Client: My target is a chalcone isomerase domain-containing protein from Shewanella, possibly just one domain of it: MGKVLLLLLLSLSAQAADLDRLHKIGSAEMQYLFWTLYRAELYSAQPDYEASADKALKINYYRDIESDLLIEATVEQWRHLGYSDQQITSWQRHIQGLWPDVREGDSLTLWVNSQGDSYFYFGDKPLGQIQDRTFGEAFLAIWLSERTSEPELRQGLLGLRQ

The starting nanobody is: EVQLVESGGGVVQPGRSLRLSCAASGFTISRGYMHWVRQAPGKGLEWIGNINKGGNTNYNPSLKSLVTISRDDSTNTLYLQMNSLRAEDTAIYYCARSRISIAGLFALRKFGISWGKGTLVTVSS

Computed backbone of the complex, before any changes:
Amino acid sequence: MGKVLLLLLLSLSAQAADLDRLHKIGSAEMQYLFWTLYRAELYSAQPDYEASADKALKINYYRDIESDLLIEATVEQWRHLGYSDQQITSWQRHIQGLWPDVREGDSLTLWVNSQGDSYFYFGDKPLGQIQDRTFGEAFLAIWLSERTSEPELRQGLLGLRQ
Amino acid sequence: EVQLVESGGGVVQPGRSLRLSCAASGFTISRGYMHWVRQAPGKGLEWIGNINKGGNTNYNPSLKSLVTISRDDSTNTLYLQMNSLRAEDTAIYYCARSRISIAGLFALRKFGISWGKGTLVTVSS
Repeated sequence: MGKVLLLLLLSLSAQAADLDRLHKIGSAEMQYLFWTLYRAELYSAQPDYEASADKALKINYYRDIESDLLIEATVEQWRHLGYSDQQITSWQRHIQGLWPDVREGDSLTLWVNSQGDSYFYFGDKPLGQIQDRTFGEAFLAIWLSERTSEPELRQGLLGLRQ
Repeated sequence: EVQLVESGGGVVQPGRSLRLSCAASGFTISRGYMHWVRQAPGKGLEWIGNINKGGNTNYNPSLKSLVTISRDDSTNTLYLQMNSLRAEDTAIYYCARSRISIAGLFALRKFGISWGKGTLVTVSS
């Protein structure tokens, strides 16, 4: 009598990002000249932003953008922040082919856990884990570094507007 | 390699209509953001309009009543229909592709990736 193996069916569960477990720290809109490109929202497991806690950045797009332009913009911002070409090339490999093209109303979310592991979501759909614990901080630095190209966006995301 | 080739230009009398074509190769136009732009003799570029992935169009407000942008996905071709042509519509007409759905000439200059060589339209009696 074999009681064989319904257990394989349980391994197919997918898990959405659960932003309801996090505190919303702040939000701001990305302006480019006269256009608003997206609204970003920063979340953390702590009520004040703390880089060592679980955190998430959710980007809600107002425009359609091709994924290769999203990747190029990310690489350009990492260069602006002064990361080495070797670091940027390594991180770029993780996102090449990962993100779909986005349309108005779509969202892309980065979740970084307290151990530094990074996960991307498209809406509620998991896109995958980044197997490089340096990626999450470097990606968030695009918005949250004091050297960001968008200091007003940073202030809104961190809840620092006065 | 992405190529955009405009056609359908020529000499046309005032008051007539004309349809320009832009044949695309090297990408699928329904996945891009396509624009029409023109340049009259001695003038700067003027943005005419765009068409987004879902078929939604935006037009330069000063031209909106005179032009229609469409595409045929089965032939990978973009169209510009122009009606009630005037002498001031004499220009080189270009099609262009961008990777973002923002309308307007400045956005196209910033985010544009491919341009055709243009087709001349002369409106003359």

How does it sit?

Consultant: Every structure and outcome here is computed, with effects judged from the predicted interface and nothing measured in a lab. Numbering is sequential along each chain, not an antibody scheme.

CDR3 does most of the work. Its Arg97 and Arg99 pair with an acidic target patch, the stretch from Arg99 to Ser101 hydrogen-bonds along a target loop, and Ile102, Phe106 and Phe111 cover a largely hydrophobic surface.

Client: Binder Ile102 rests against target Trp35, Leu37 and Arg63. True or false: the p.Ile102Asp mutant is predicted to outperform the starting design.

Consultant: False, it would underperform. No reliable pose emerges, probably because a charged carboxylate is costly to bury against tryptophan and leucine. The start remains the template, meaning the best design so far, on which each mutant is built.

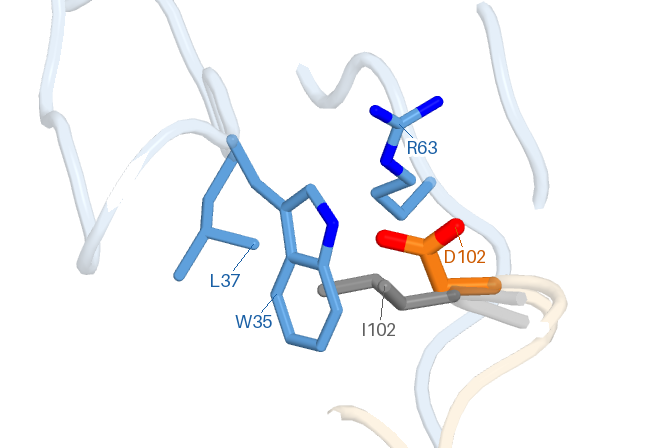
The p.Ile102Asp replacement, with the old side chain gray, the new one orange, and target Trp35, Leu37 and Arg63 blue. The close-ups each come from a single predicted structure, whose polar contacts are dashed; the description keeps to bonds found in a majority of the models.

Client: In CDR2, Lys53 forms a salt bridge with target Asp101. True or false: p.Lys53Arg weakens predicted binding.

Consultant: False, it is predicted to strengthen it, and this becomes the template. Arginine keeps the bridge but lies near the similarly charged target Arg103, so the contacts don't explain the gain.

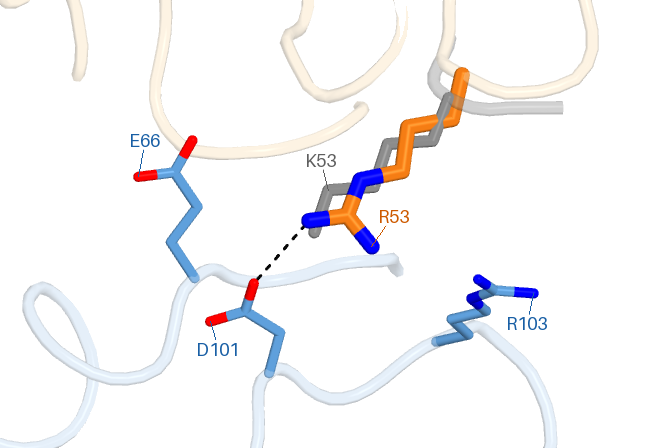
The p.Lys53Arg replacement with target Glu66, Asp101 and Arg103.

Client: Binder Ser101 nestles against target Asp64 and hydrogen-bonds to its backbone. Is p.Ser101Phe harmful or helpful to the modelled complex?

Consultant: Very harmful, so serine stays. The binder has no convincing placement, suggesting that a large ring cannot fit where the backbones run so close.

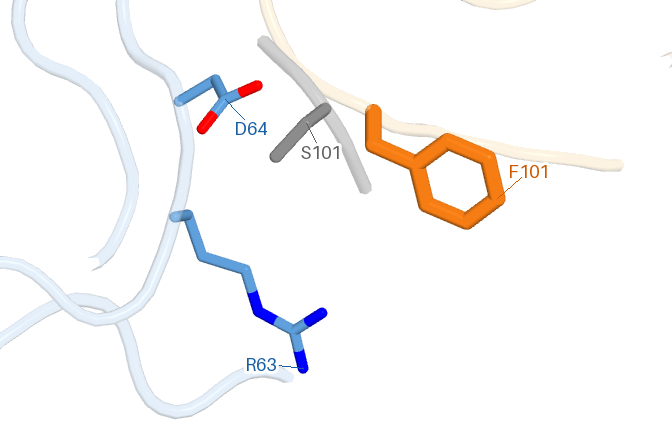
The p.Ser101Phe replacement with target Arg63 and Asp64.

Client: Binder Arg97 forms a salt bridge with target Glu66. Where does p.Arg97Gln stand relative to the template in predicted binding?

Consultant: Far behind, with no dependable pose. Glutamine can hydrogen-bond but is neutral, so the charge pairing seems important.

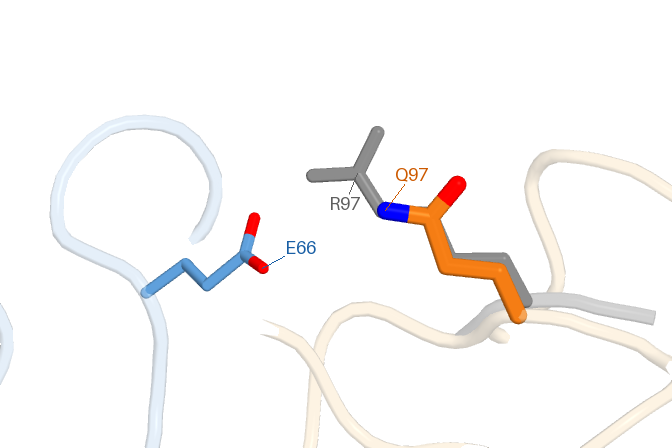
The p.Arg97Gln replacement with target Glu66.

Client: Binder Phe106 lies against target Leu33 and Trp35. What would you expect p.Phe106Asp to do to binding strength?

Consultant: Probably strengthen it, and it is carried forward. Aspartate still touches target Leu33 but leaves Trp35. Perhaps the bulky ring fits awkwardly, though the contacts alone don't show why.

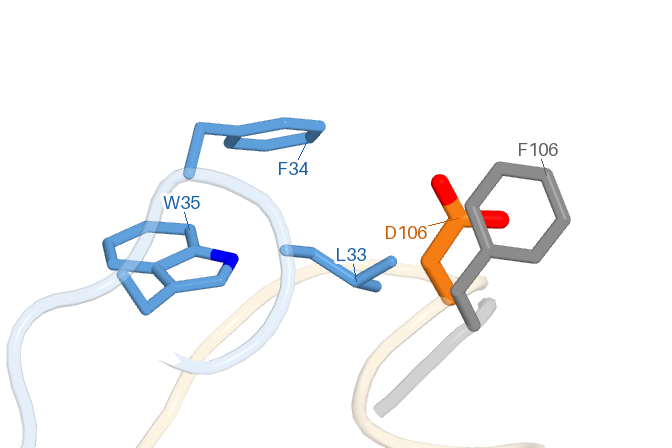
The p.Phe106Asp replacement with target Leu33, Phe34 and Trp35.

Client: Back at binder Ser101, bonded to target Asp64, does p.Ser101Asn reduce predicted affinity?

Consultant: Yes, it does, and the template keeps serine. Asparagine makes the same kinds of contact with target Asp64, leaving the drop unexplained.

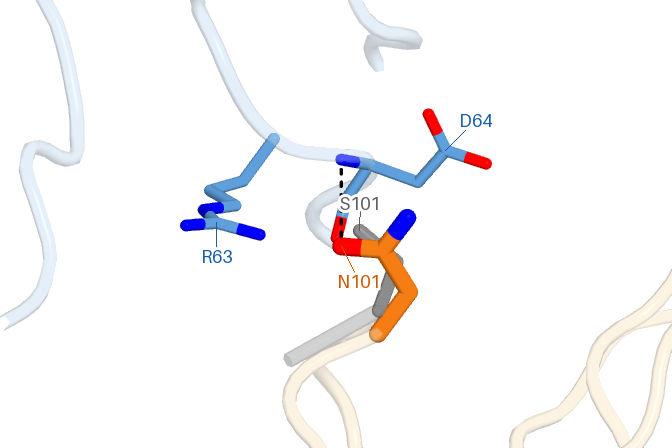
The p.Ser101Asn replacement with target Arg63 and Asp64.

Client: Tyr33 in CDR1 touches target Asp64, and binder Ile100 touches target Ile65. True or false: p.Tyr33Phe with p.Ile100Leu is predicted to outperform the template.

Consultant: False, it would fall far short. Both residues keep their partners. The missing hydroxyl beside an acid or the shifted side-chain branch could matter, but their effects cannot be separated.

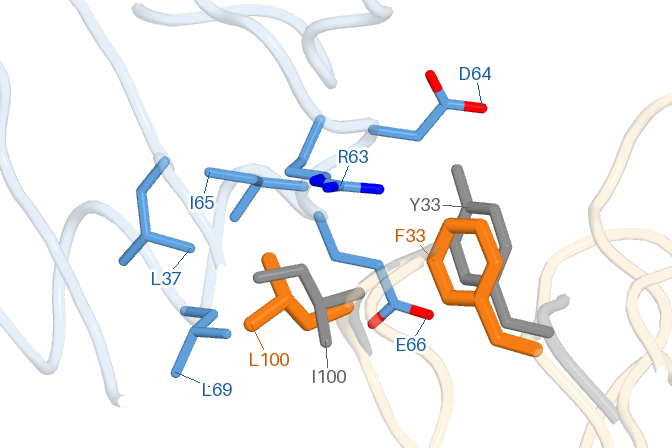
The p.Tyr33Phe and p.Ile100Leu replacements with target Leu37, Arg63, Asp64, Ile65, Glu66 and Leu69.

Client: Binder Arg99 bonds to target Glu66 backbone to backbone, leans on Glu66 and Leu69, and pairs with Glu72. True or false: p.Arg99Trp makes a weaker binder in the predictions.

Consultant: True, much weaker, and no trustworthy pose results. Arginine likely suits this spot because its flexible stem packs while its charged tip reaches an acid. Tryptophan offers bulk without charge.

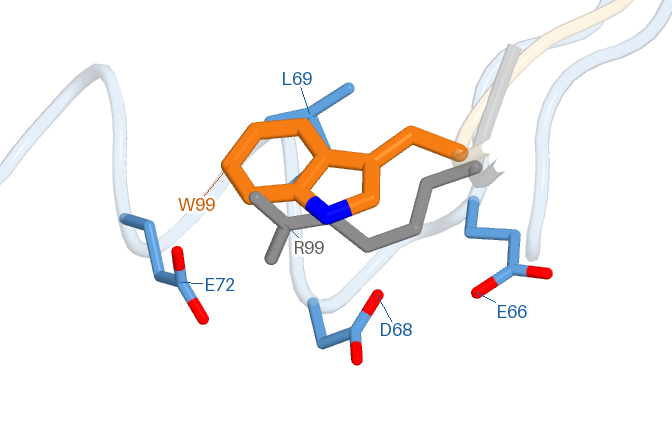
The p.Arg99Trp mutant laid onto the earlier design's pose, with target Glu66, Asp68, Leu69 and Glu72.

Client: Binder Asp106 touches target Leu33. Is p.Asp106Leu harmful or helpful?

Consultant: Neither; it is predicted to be roughly neutral, so aspartate stays. Leucine meets target Phe34 and Trp35, and binder Phe111 also reaches Trp35, while binder Lys110 loses target Tyr32. The tie suggests that the earlier gain comes from removing phenylalanine more than from adding charge.

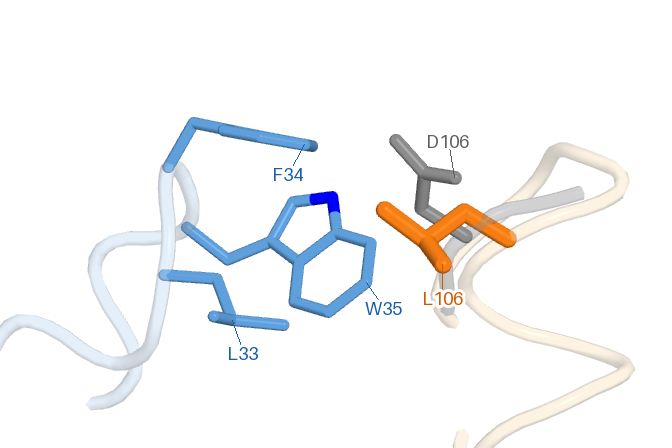
The p.Asp106Leu replacement with target Leu33, Phe34 and Trp35.

Client: Binder Arg99 holds target Glu66, Leu69 and Glu72, while binder Ile102 meets target Trp35 and Arg63. Where does p.Arg99Tyr with p.Ile102Leu stand?

Consultant: Far behind the template in predicted binding, without a credible pose. Losing the salt bridge is a plausible cause, as with tryptophan, but the leucine may contribute.

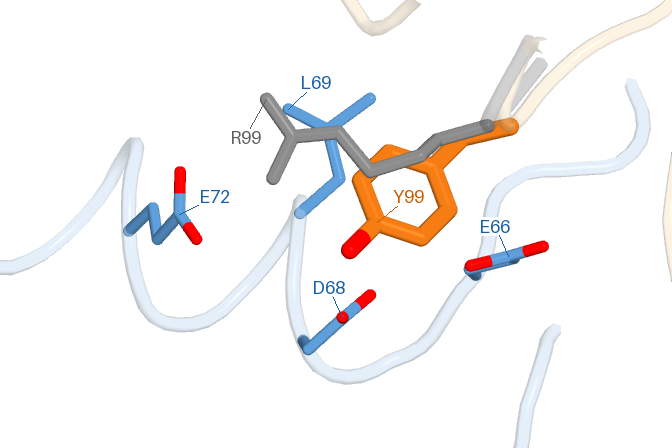
The p.Arg99Tyr replacement, with the mutant laid onto the earlier design's pose, beside target Glu66, Asp68, Leu69 and Glu72.

Client: Binder Ala103 only grazes target Trp35. What would you expect p.Ala103Pro to do to binding?

Consultant: Probably strengthen it, and it joins the template. Proline settles against target Trp35, and binder Ile100 gains contact with target Leu69. Proline rings pack well on aromatic faces, and this one may also steady CDR3.

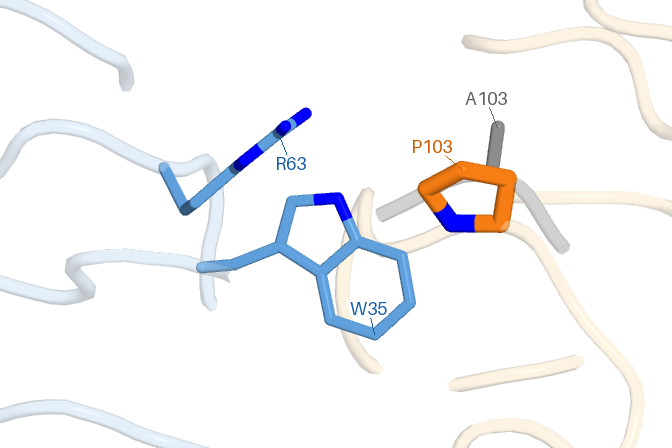
The p.Ala103Pro replacement with target Trp35 and Arg63.

Client: Asn52 and Gly54 in CDR2 have no consistent target contact. Does p.Asn52Trp with p.Gly54Asp reduce predicted affinity?

Consultant: No, it raises it, and both are kept. Neither new residue makes a lasting contact, so the cause is unclear. A change in loop shape or longer-range attraction to target Arg103 is possible.

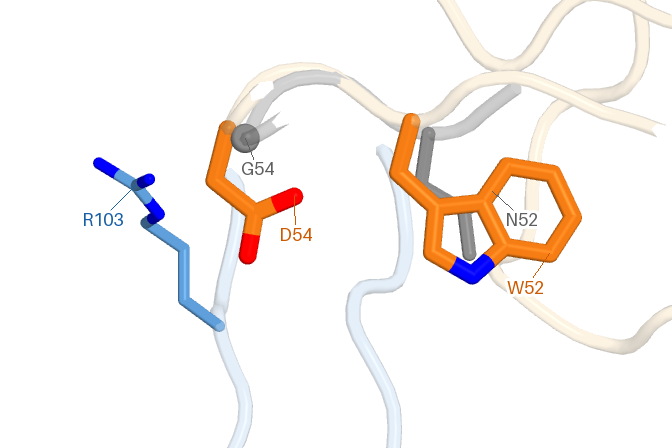
The p.Asn52Trp and p.Gly54Asp replacements with target Arg103.

Client: Binder Ser101 now hydrogen-bonds with target Arg63 as well as Asp64, and binder Ile113 brushes target Asp68. True or false: p.Ser101Asn with p.Ile113Ala is predicted to outperform the template.

Consultant: True, and both go forward. Asn101 preserves serine's bonds, while Ala113 has no regular partner. Binder Arg99 regains its starting salt bridge with target Asp68, and binder Ile102 loses target Leu37. Since asparagine alone hurts an earlier template, trimming residue 113 may make room for that bridge, but nothing isolates its effect.

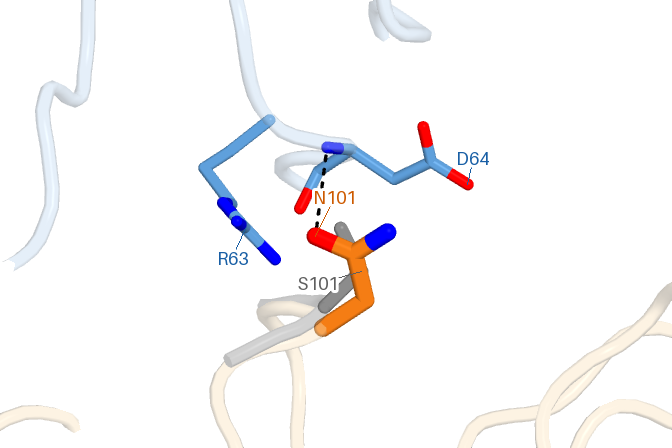
The p.Ser101Asn replacement with target Arg63 and Asp64.

Client: Binder Arg53 sits near target Arg103, and binder Phe111 covers target Tyr32, Leu37 and Leu69. True or false: p.Arg53Tyr with p.Phe111Met weakens predicted binding.

Consultant: True, so neither is kept. Tyr53 packs and hydrogen-bonds with target Arg103, and binder Arg31 picks up target Glu66 and Ser67. However, Met111 misses target Leu37, binder Ile100 trades target Leu69 for Leu37, and backbone bonds to target Arg63 and Tyr32 disappear. A disturbed CDR3 may outweigh the gains, though neither replacement can be blamed alone.

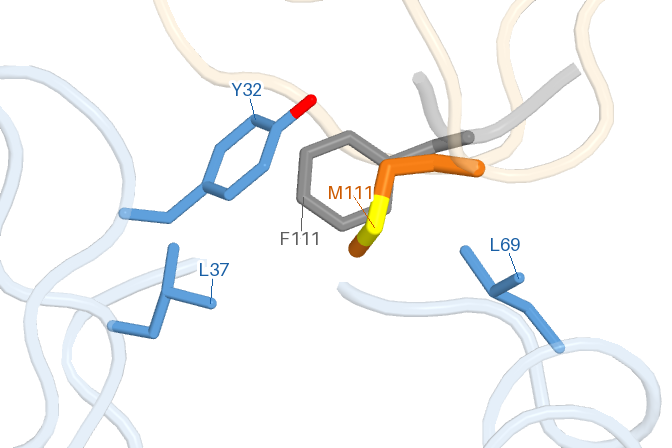
The p.Phe111Met replacement with target Tyr32, Leu37 and Leu69.

Client: Binder Lys110 lies against target Tyr32. Is p.Lys110Pro harmful or helpful to the modelled complex?

Consultant: Harmful. Proline still touches Tyr32, but binder Asp106 swaps its backbone bond to that residue for contacts with target Leu33 and Trp35, and binder Ile100 loses target Leu69. Proline's restricted backbone may bend the loop unfavorably here.

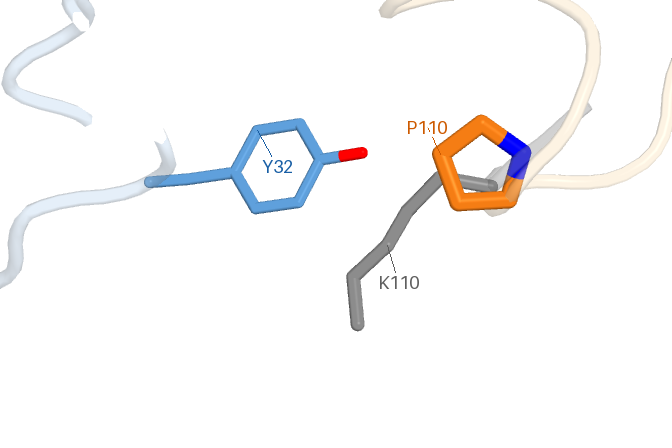
The p.Lys110Pro replacement with target Tyr32.

Client: In the present template, binder Asp106 has that backbone bond to target Tyr32. Where does p.Asp106Leu stand now?

Consultant: Level in predicted binding, so the template is unchanged. Leucine keeps the bond and adds contact with target Leu33. A backbone bond needs no particular side chain, which may explain the tolerance.

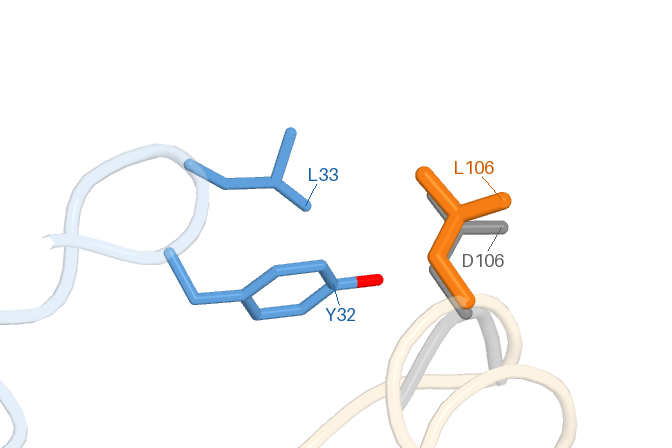
The p.Asp106Leu replacement with target Tyr32 and Leu33.

Client: Binder Ser98 scarcely reaches target Glu66. What would you expect p.Ser98Asn to do to binding?

Consultant: Probably nothing, and serine stays. Asparagine is just as peripheral, so this side chain seems to contribute little.

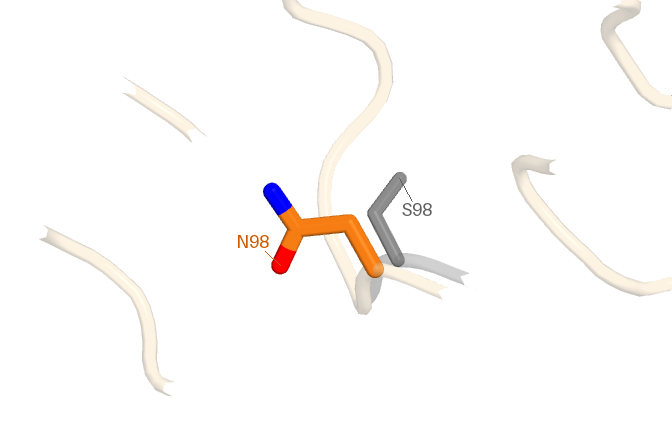
The p.Ser98Asn replacement, with no target residue close enough to draw.

Client: Binder Arg99 now pairs with target Asp68 and Glu72 besides contacting Glu66 and Leu69, and binder Lys110 touches target Tyr32. Does p.Arg99Trp with p.Lys110Tyr reduce predicted affinity?

Consultant: Yes, sharply, and neither is kept. Trp99 retains the backbone bond and packing but forms no salt bridges, while Tyr110 touches target Tyr32 and Leu33. Binder Arg53 gains bridges to target Glu66 and Asp101, yet binder Ile100 and Phe111 lose target Leu69. Tryptophan's poor showing alone makes the lost arginine the likelier cause.

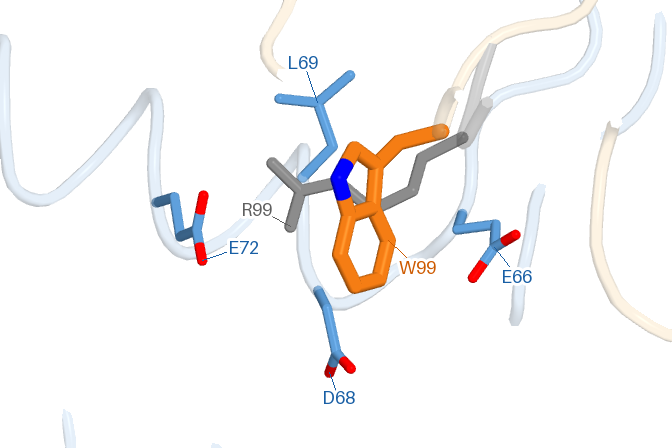
The p.Arg99Trp replacement with target Glu66, Asp68, Leu69 and Glu72.

Client: Which design is best overall?

Consultant: The one carrying p.Asn52Trp, p.Lys53Arg, p.Gly54Asp, p.Ser101Asn, p.Ala103Pro, p.Phe106Asp and p.Ile113Ala. It ranks far above the start, with a confidently predicted interface: EVQLVESGGGVVQPGRSLRLSCAASGFTISRGYMHWVRQAPGKGLEWIGNIWRDGNTNYNPSLKSLVTISRDDSTNTLYLQMNSLRAEDTAIYYCARSRINIPGLDALRKFGASWGKGTLVTVSS

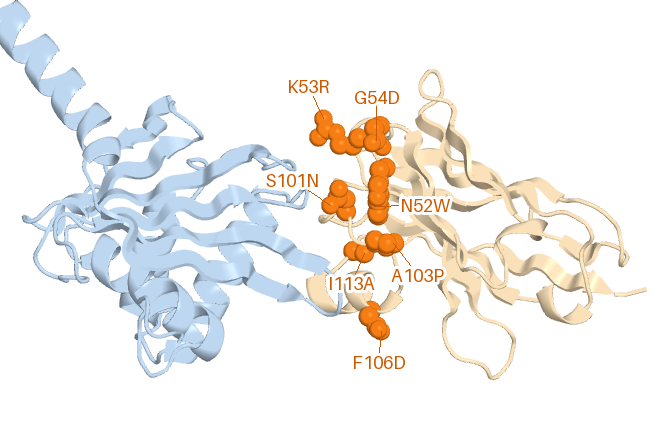
The whole final complex, with the target pale blue, the binder pale orange, and side chains that differ from the start as orange spheres.

Client: What does this target want from a binder?

Consultant: The predictions favor arginines at binder positions 97 and 99, facing target Glu66, Asp68 and Glu72. They favor a compact polar residue at 101 along the backbone of target Asp64, serine or asparagine depending on context. The preferred packing puts binder Ile100 on target Ile65 and Leu69, binder Ile102 and Pro103 on target Trp35, and binder Phe111 across target Tyr32, Leu37 and Leu69. Binder Tyr33 hydrogen-bonds to target Asp64, and CDR2 does best with Trp52, Arg53 and Asp54, for unclear reasons.

In the binder, they disfavor removing either CDR3 arginine's charge, an acid at 102, phenylalanine at 101 and proline at 110. Position 106 takes aspartate or leucine, with phenylalanine less suitable. Even conservative replacements at 33 and 100 together are predicted to be costly.